# Shaping a nanobody against TsaE

The target is the bacterial tRNA threonylcarbamoyladenosine biosynthesis protein TsaE: MKGVHTTRSEEETFGLARRLASGFAGDEVVLLTGELGAGKTVFAKGVAAGAGVADTSRVSSPSFTLVNIYEGRHRVFHVDLYRLDRAQDILDLGWEDMIGRGIVLVEWAEKLPFAVEGLAVRIEPAGDDARRITIG

The starting binder is a nanobody of 120 residues: QVQLQESGGGLVQPGGSLRLSCTASESISSLMVIGWYRQISGKERELVARILTGNGWTDYSDSVKGRFTITRDNTKNTVYLQMNSLKRGDTAVYYCNAKRIRRGTYTEIWGQGTQVTVSS

Every structure and outcome here is computed by a predictive model, not measured in an assay. Numbering runs sequentially along each chain and follows no antibody scheme.

The site has a hydrophobic middle, including target L91, W95, I99, P113, F114 and V116, bordered by the acidic target E96 and E117. All three binding loops of the nanobody, CDR1 to CDR3, reach it. Each variant is made from and compared with the template, meaning the best design so far.

## CDR3 and its partner loops

Following T105Y, how does the binder compare with the template? It is predicted to bind comparably, so T105 stays. Threonine and tyrosine both only graze target I99, and the larger ring seems to find nothing more to hold.

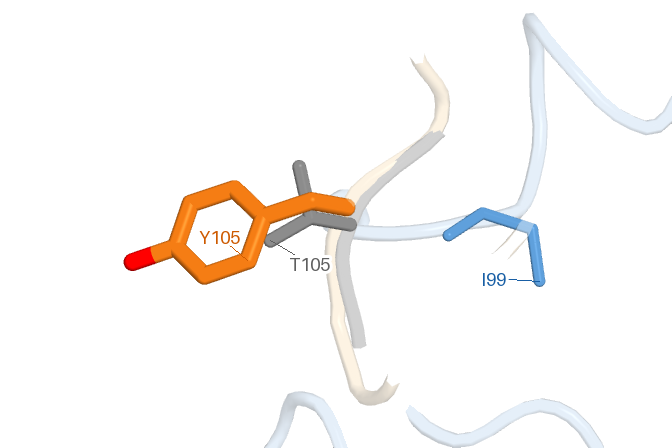
T105Y beside target I99, with the old side chain gray, the new one orange and the target blue. Only one of the repeated predictions is pictured each time, with dashes for its possible hydrogen bonds; only those that persist from model to model count as bonds in the text.

Are M32L, N55L and R103N tolerated together? No, predicted affinity falls sharply, and the template stands. In the template, M32 rests against target W95 and F114, while N55 and R103 hydrogen-bond through their backbones to target P113 and E117, respectively. The variant cannot be placed reliably, so its contacts offer no explanation, and no single mutation can be blamed.

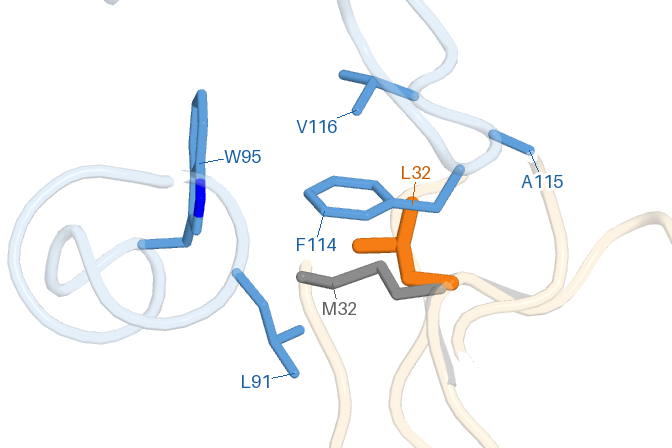
M32L, with the variant laid onto the template's pose, near target L91, W95, F114, A115 and V116.

What do N55D, R102N and Y106H do to recognition of the target? Predicted recognition suffers, and the mutations are dropped. D55 keeps the backbone bond to target P113, and H106 meets target W95, E96 and I99 as tyrosine does. N102 still touches target E117 but loses the salt bridge, although binder R103 forms one instead. The smaller ring or the altered charges could be responsible.

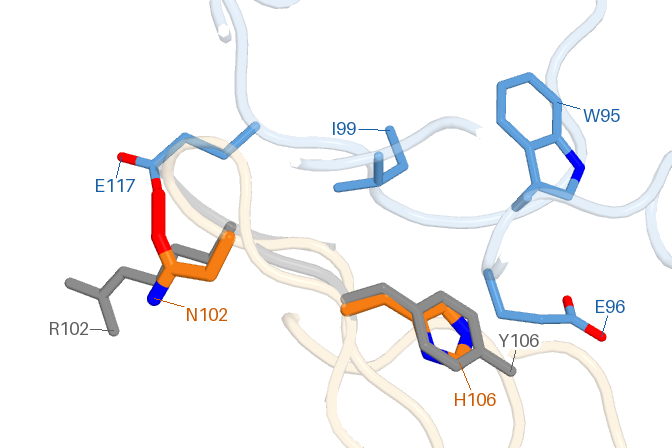
Y106H and R102N with target W95, E96, I99 and E117.

How does binding compare after S30G, T105V and Y106E? It is predicted to be far weaker, so the template is unchanged. S30 and T105 barely reach the target, whereas Y106 lies against target W95, E96 and I99. The variant has no dependable pose. Replacing a ring with a negative charge near target E96 is a plausible cause, though this variant does not isolate it.

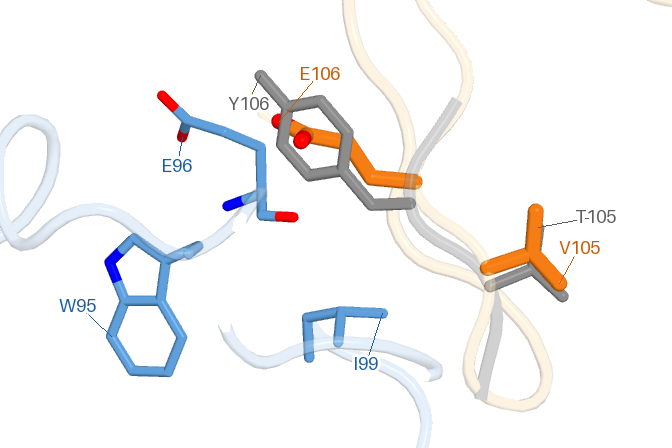
Y106E and T105V with target W95, E96 and I99.

## CDR2 around target L91 and P113

Is R50Y tolerated without loss of affinity? Yes, predicted affinity is about the same, and R50 stays. Arginine only brushes target L91 and D92. Tyrosine settles against that leucine, but the extra packing brings no clear benefit.

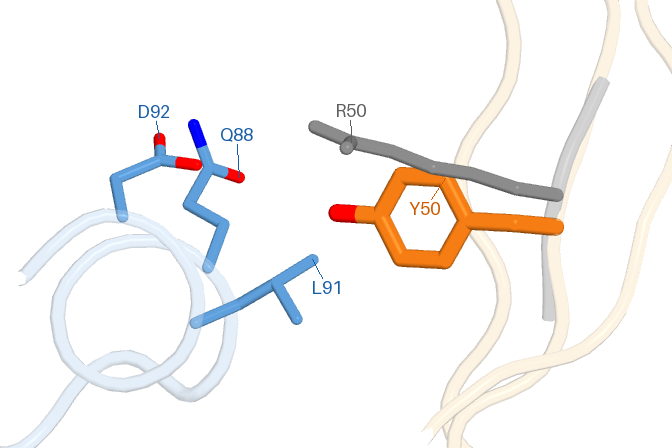
R50Y near target Q88, L91 and D92.

How does G54L affect recognition? Modelled recognition improves, and this variant becomes the template. Glycine offers only a backbone hydrogen bond to target P113. Leucine keeps it and lays a side chain across target P113, F114 and A115, probably helping by burying more nonpolar surface. In CDR3, R103 now packs against target E117 and bonds to its backbone.

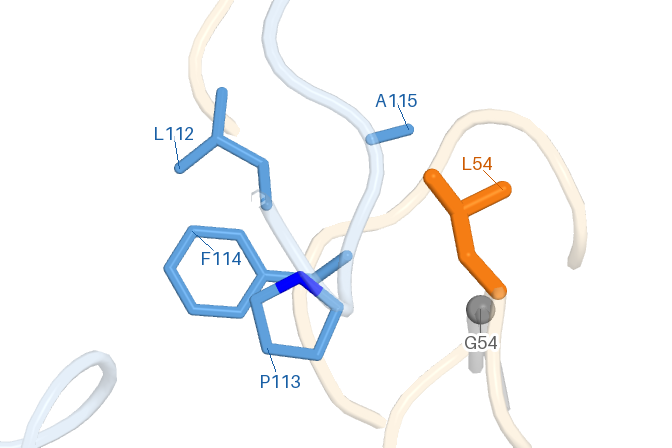
G54L with target L112, P113, F114 and A115.

With L52Y, how does the binder compare with the template? It is predicted to bind better, and Y52 is carried forward alongside L54. Leucine contacts target L91, P113 and F114. Tyrosine keeps these, reaches target A87 and hydrogen-bonds to the backbone of target Q88. A ring with a polar tip appears to suit this spot, even though binder W57 loses its packing against target Q88 and binder R102 loses its salt bridge.

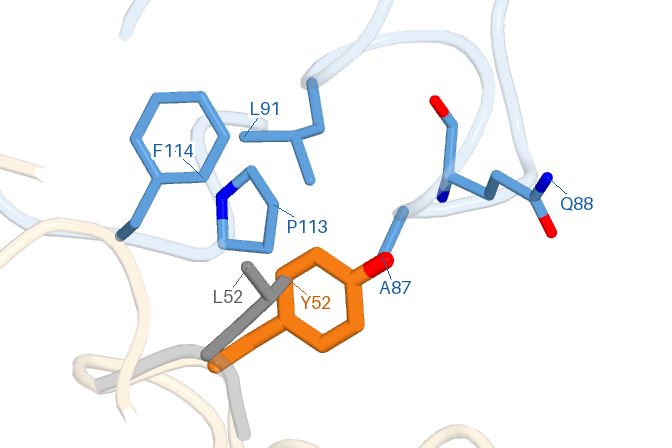
L52Y with target A87, Q88, L91, P113 and F114.

## CDR3 and the CDR1 rim

Does affinity hold up with G104H? Yes, it is predicted to be essentially unchanged, so the template keeps glycine. G104 makes a backbone hydrogen bond with target G100. Histidine gives that up and instead touches and hydrogen-bonds to target D27, while binder T53 loses its bond to the backbone of target A115. The gains and losses may cancel.

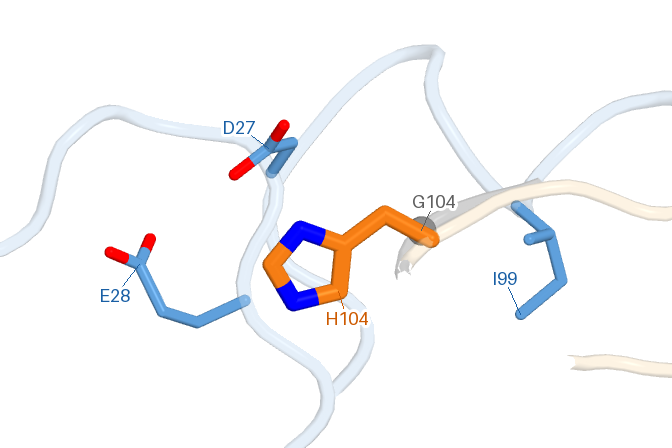
G104H near target D27, E28 and I99.

What is the effect of S30Y, L31F and G104S on recognition? Predicted recognition improves, and all three enter the template. Like the residues they replace, Y30 only skims target A115, and F31 target F114 and A115. S104 keeps the backbone bond to target G100 while touching target D27 and bonding to its backbone, and binder R102 regains its salt bridge. A small polar residue may add contacts here without displacing others, but the credit cannot be divided among the mutations.

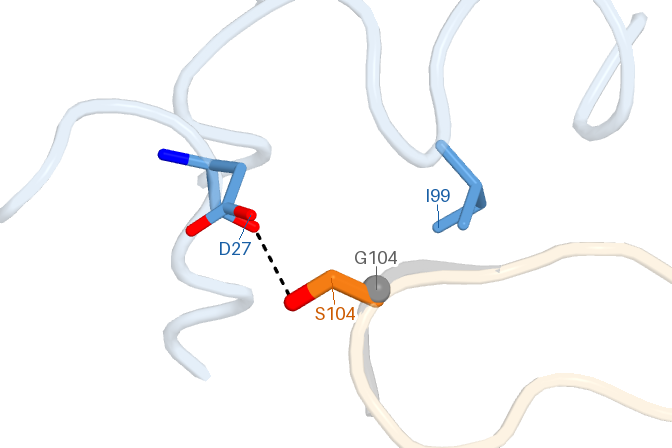
G104S with target D27 and I99.

How does the binder fare after I101V? It is expected to bind comparably, and I101 stays. The shorter valine loses touch with target W95 but keeps target I99 and V116 and the backbone bond to target E117. Binder S104 also loses its bond to target G100. Neither lost contact seems essential in this setting.

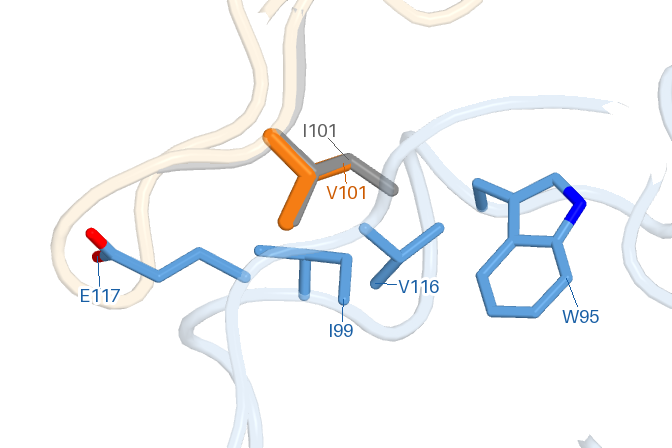
I101V with target W95, I99, V116 and E117.

## The hydrophobic middle and its edges

Is Y52L tolerated in the current template? No, predicted affinity drops steeply, so tyrosine remains. Leucine still meets target L91, P113 and F114, but loses target A87 and the bond to target Q88. Binder T53 and L54 also lose their bonds to the target backbone, although binder W57 regains target Q88. This suggests that tyrosine helps seat the whole loop.

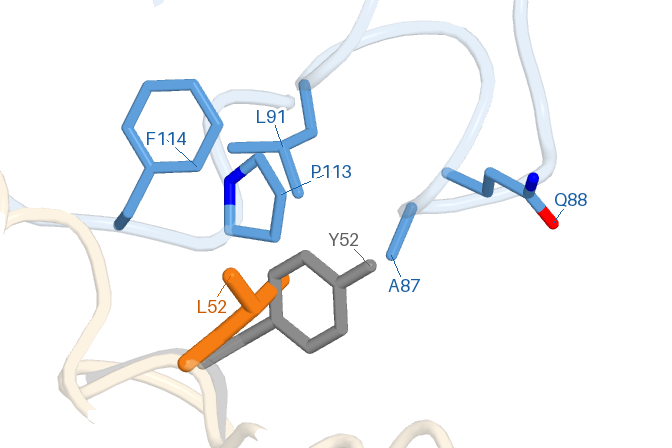
Y52L with target A87, Q88, L91, P113 and F114.

What does S29M do to recognition? It looks essentially the same in the prediction, and S29 stays. Both serine and methionine scarcely reach target A115, so the added hydrophobic length probably goes unused.

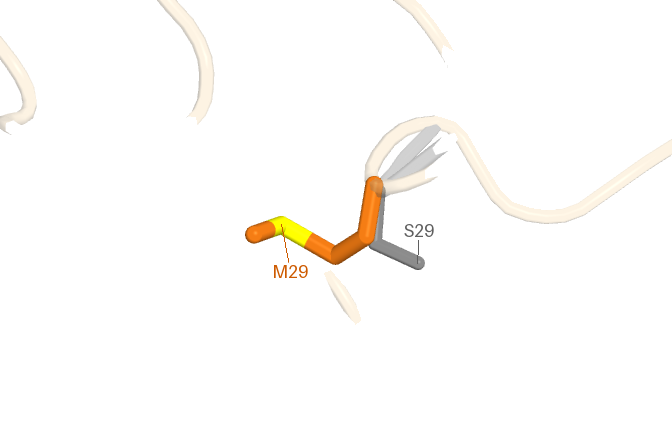
S29M, with no target residue close enough to be drawn.

Following M32I, D59H and R102I, how does binding compare? It is predicted to be much worse, and none is kept. In the template, M32 sits against target W95 and F114, D59 grazes target Q88, and R102 pairs with target E117. No trustworthy pose emerges for the variant. Isoleucine cannot form that salt bridge, and its branched shape may fit less well than flexible methionine, but these effects are not separated.

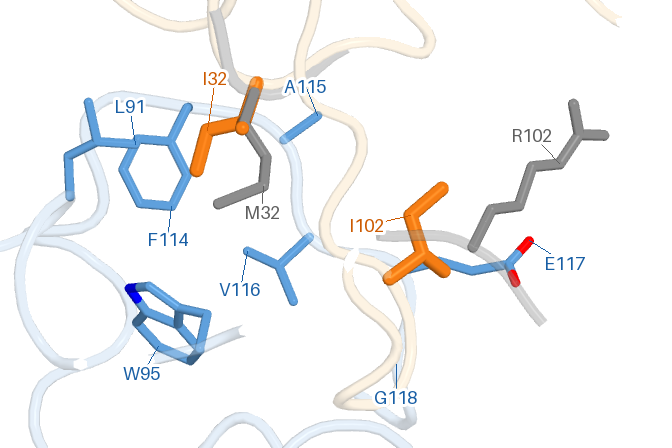
M32I and R102I, with the variant laid onto the template's pose, near target L91, W95, F114, V116 and E117.

Can the binder take Y106R without losing affinity? No, the predicted loss is large, and Y106 stays. Tyrosine covers target W95, E96 and I99. Arginine forms a salt bridge with target E96 and bonds to the backbone of target L91, but leaves target W95 and I99. Binder M32 also trades target W95 for L91, while binder Y52 loses target F114 and binder R50 loses target L91. The new polar contacts apparently cannot repay the lost hydrophobic packing.

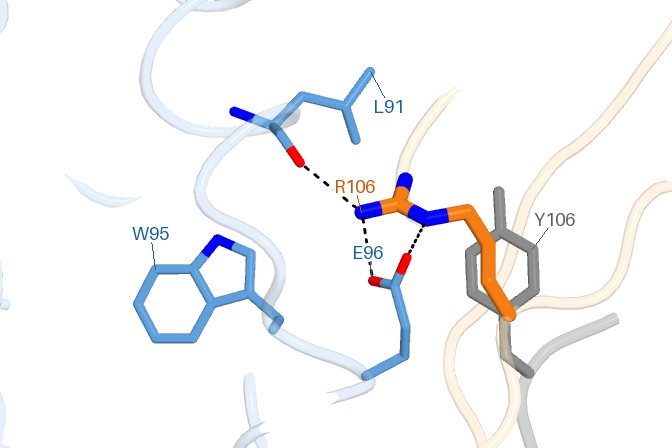
Y106R, with the template laid onto the new pose, near target L91, W95 and E96.

## CDR1 and its neighbouring loops

How does Y30F affect recognition? Modelled recognition is about the same, so Y30 stays. Either ring makes only glancing contact with target A115, suggesting that the hydroxyl matters little. Binder Y52 loses its bond to target Q88 at no evident cost, so that bond alone is unlikely to explain the value of Y52.

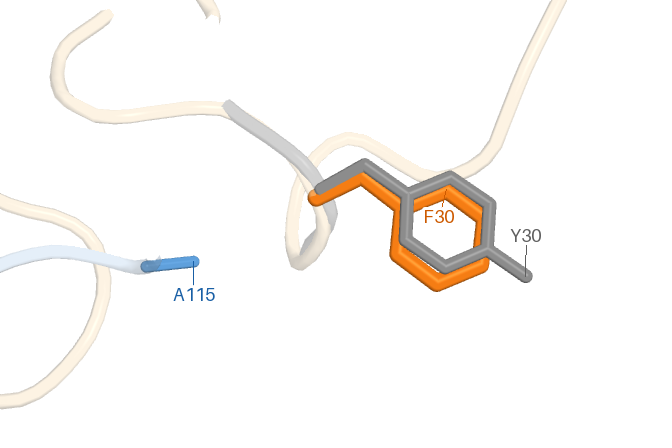
Y30F beside target A115.

After F31D, how does the binder compare with the template? It is predicted to bind far worse, and F31 is retained. Phenylalanine only brushes target F114 and A115, and the variant cannot be positioned with confidence, so contacts do not explain the loss. Since both leucine and phenylalanine are accepted here, a charge may disturb the loop's shape or sit poorly beside the nonpolar patch.

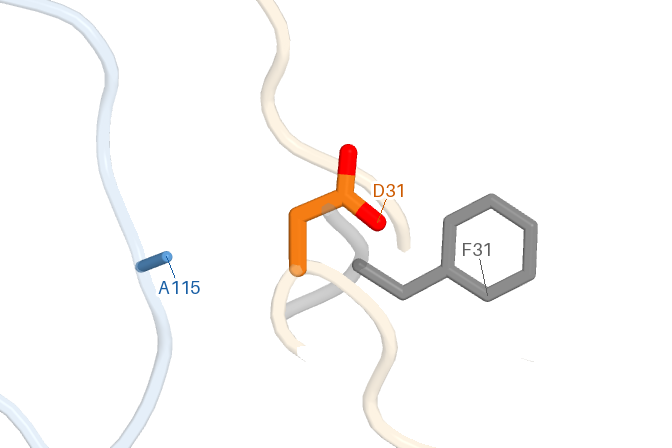
F31D beside target A115.

Are Y30F, N55G and Y106R tolerated together? No, predicted affinity is greatly reduced, and the template stands. Position 30 loses its faint contact with target A115, and position 55 its packing and backbone bond with target P113. R106 pairs with target E96 and bonds to the backbones of target L91 and L93, but again leaves target W95 and I99, with similar packing losses at binder M32, R50 and Y52. Y106R is very damaging alone and Y30F is neutral, so arginine could account for the result; the share of N55G is unknown.

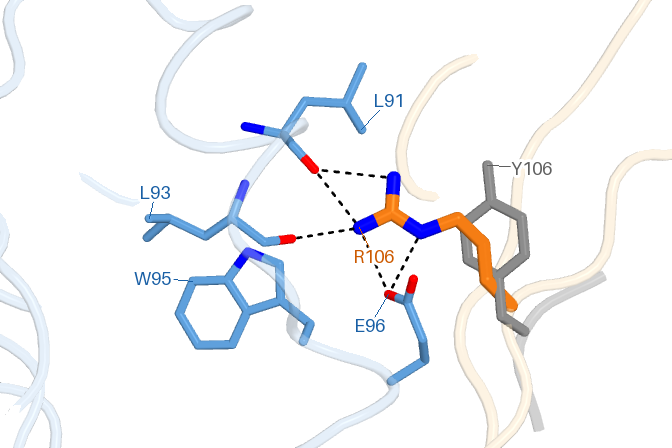
Y106R, with the template laid onto the new pose, near target L91, L93, W95 and E96.

## The whole interface

The best design carries S30Y, L31F, L52Y, G54L and G104S. It is predicted to bind far better than the start, and its interface is modelled with confidence.

Its sequence is: QVQLQESGGGLVQPGGSLRLSCTASESISYFMVIGWYRQISGKERELVARIYTLNGWTDYSDSVKGRFTITRDNTKNTVYLQMNSLKRGDTAVYYCNAKRIRRSTYTEIWGQGTQVTVSS

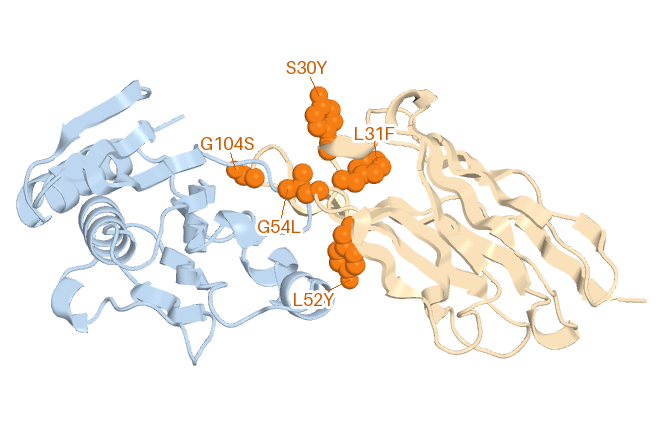
The final complex, with the target pale blue, the binder pale orange and side chains that differ from the start as orange spheres.

The predictions favor a binder that covers TsaE's hydrophobic patch and hydrogen-bonds to the surrounding backbone. In CDR2, that means tyrosine at 52, spanning target A87, L91, P113 and F114, and leucine at 54 over target P113 to A115. In CDR3, it means tyrosine at 106 against target W95 and I99, with isoleucine or valine at 101. Binder M32 on target W95 and F114, R102 beside target E117, and a small polar S104 near target D27 also appear useful, though the evidence comes from combined mutations.

Larger side chains at binder positions 29, 50 and 105 bring no predicted gain. The changes to avoid are shrinking Y52 to leucine, putting aspartate in place of the hydrophobic residue at 31, and trading the ring at 106 for a charge, even one that makes a salt bridge.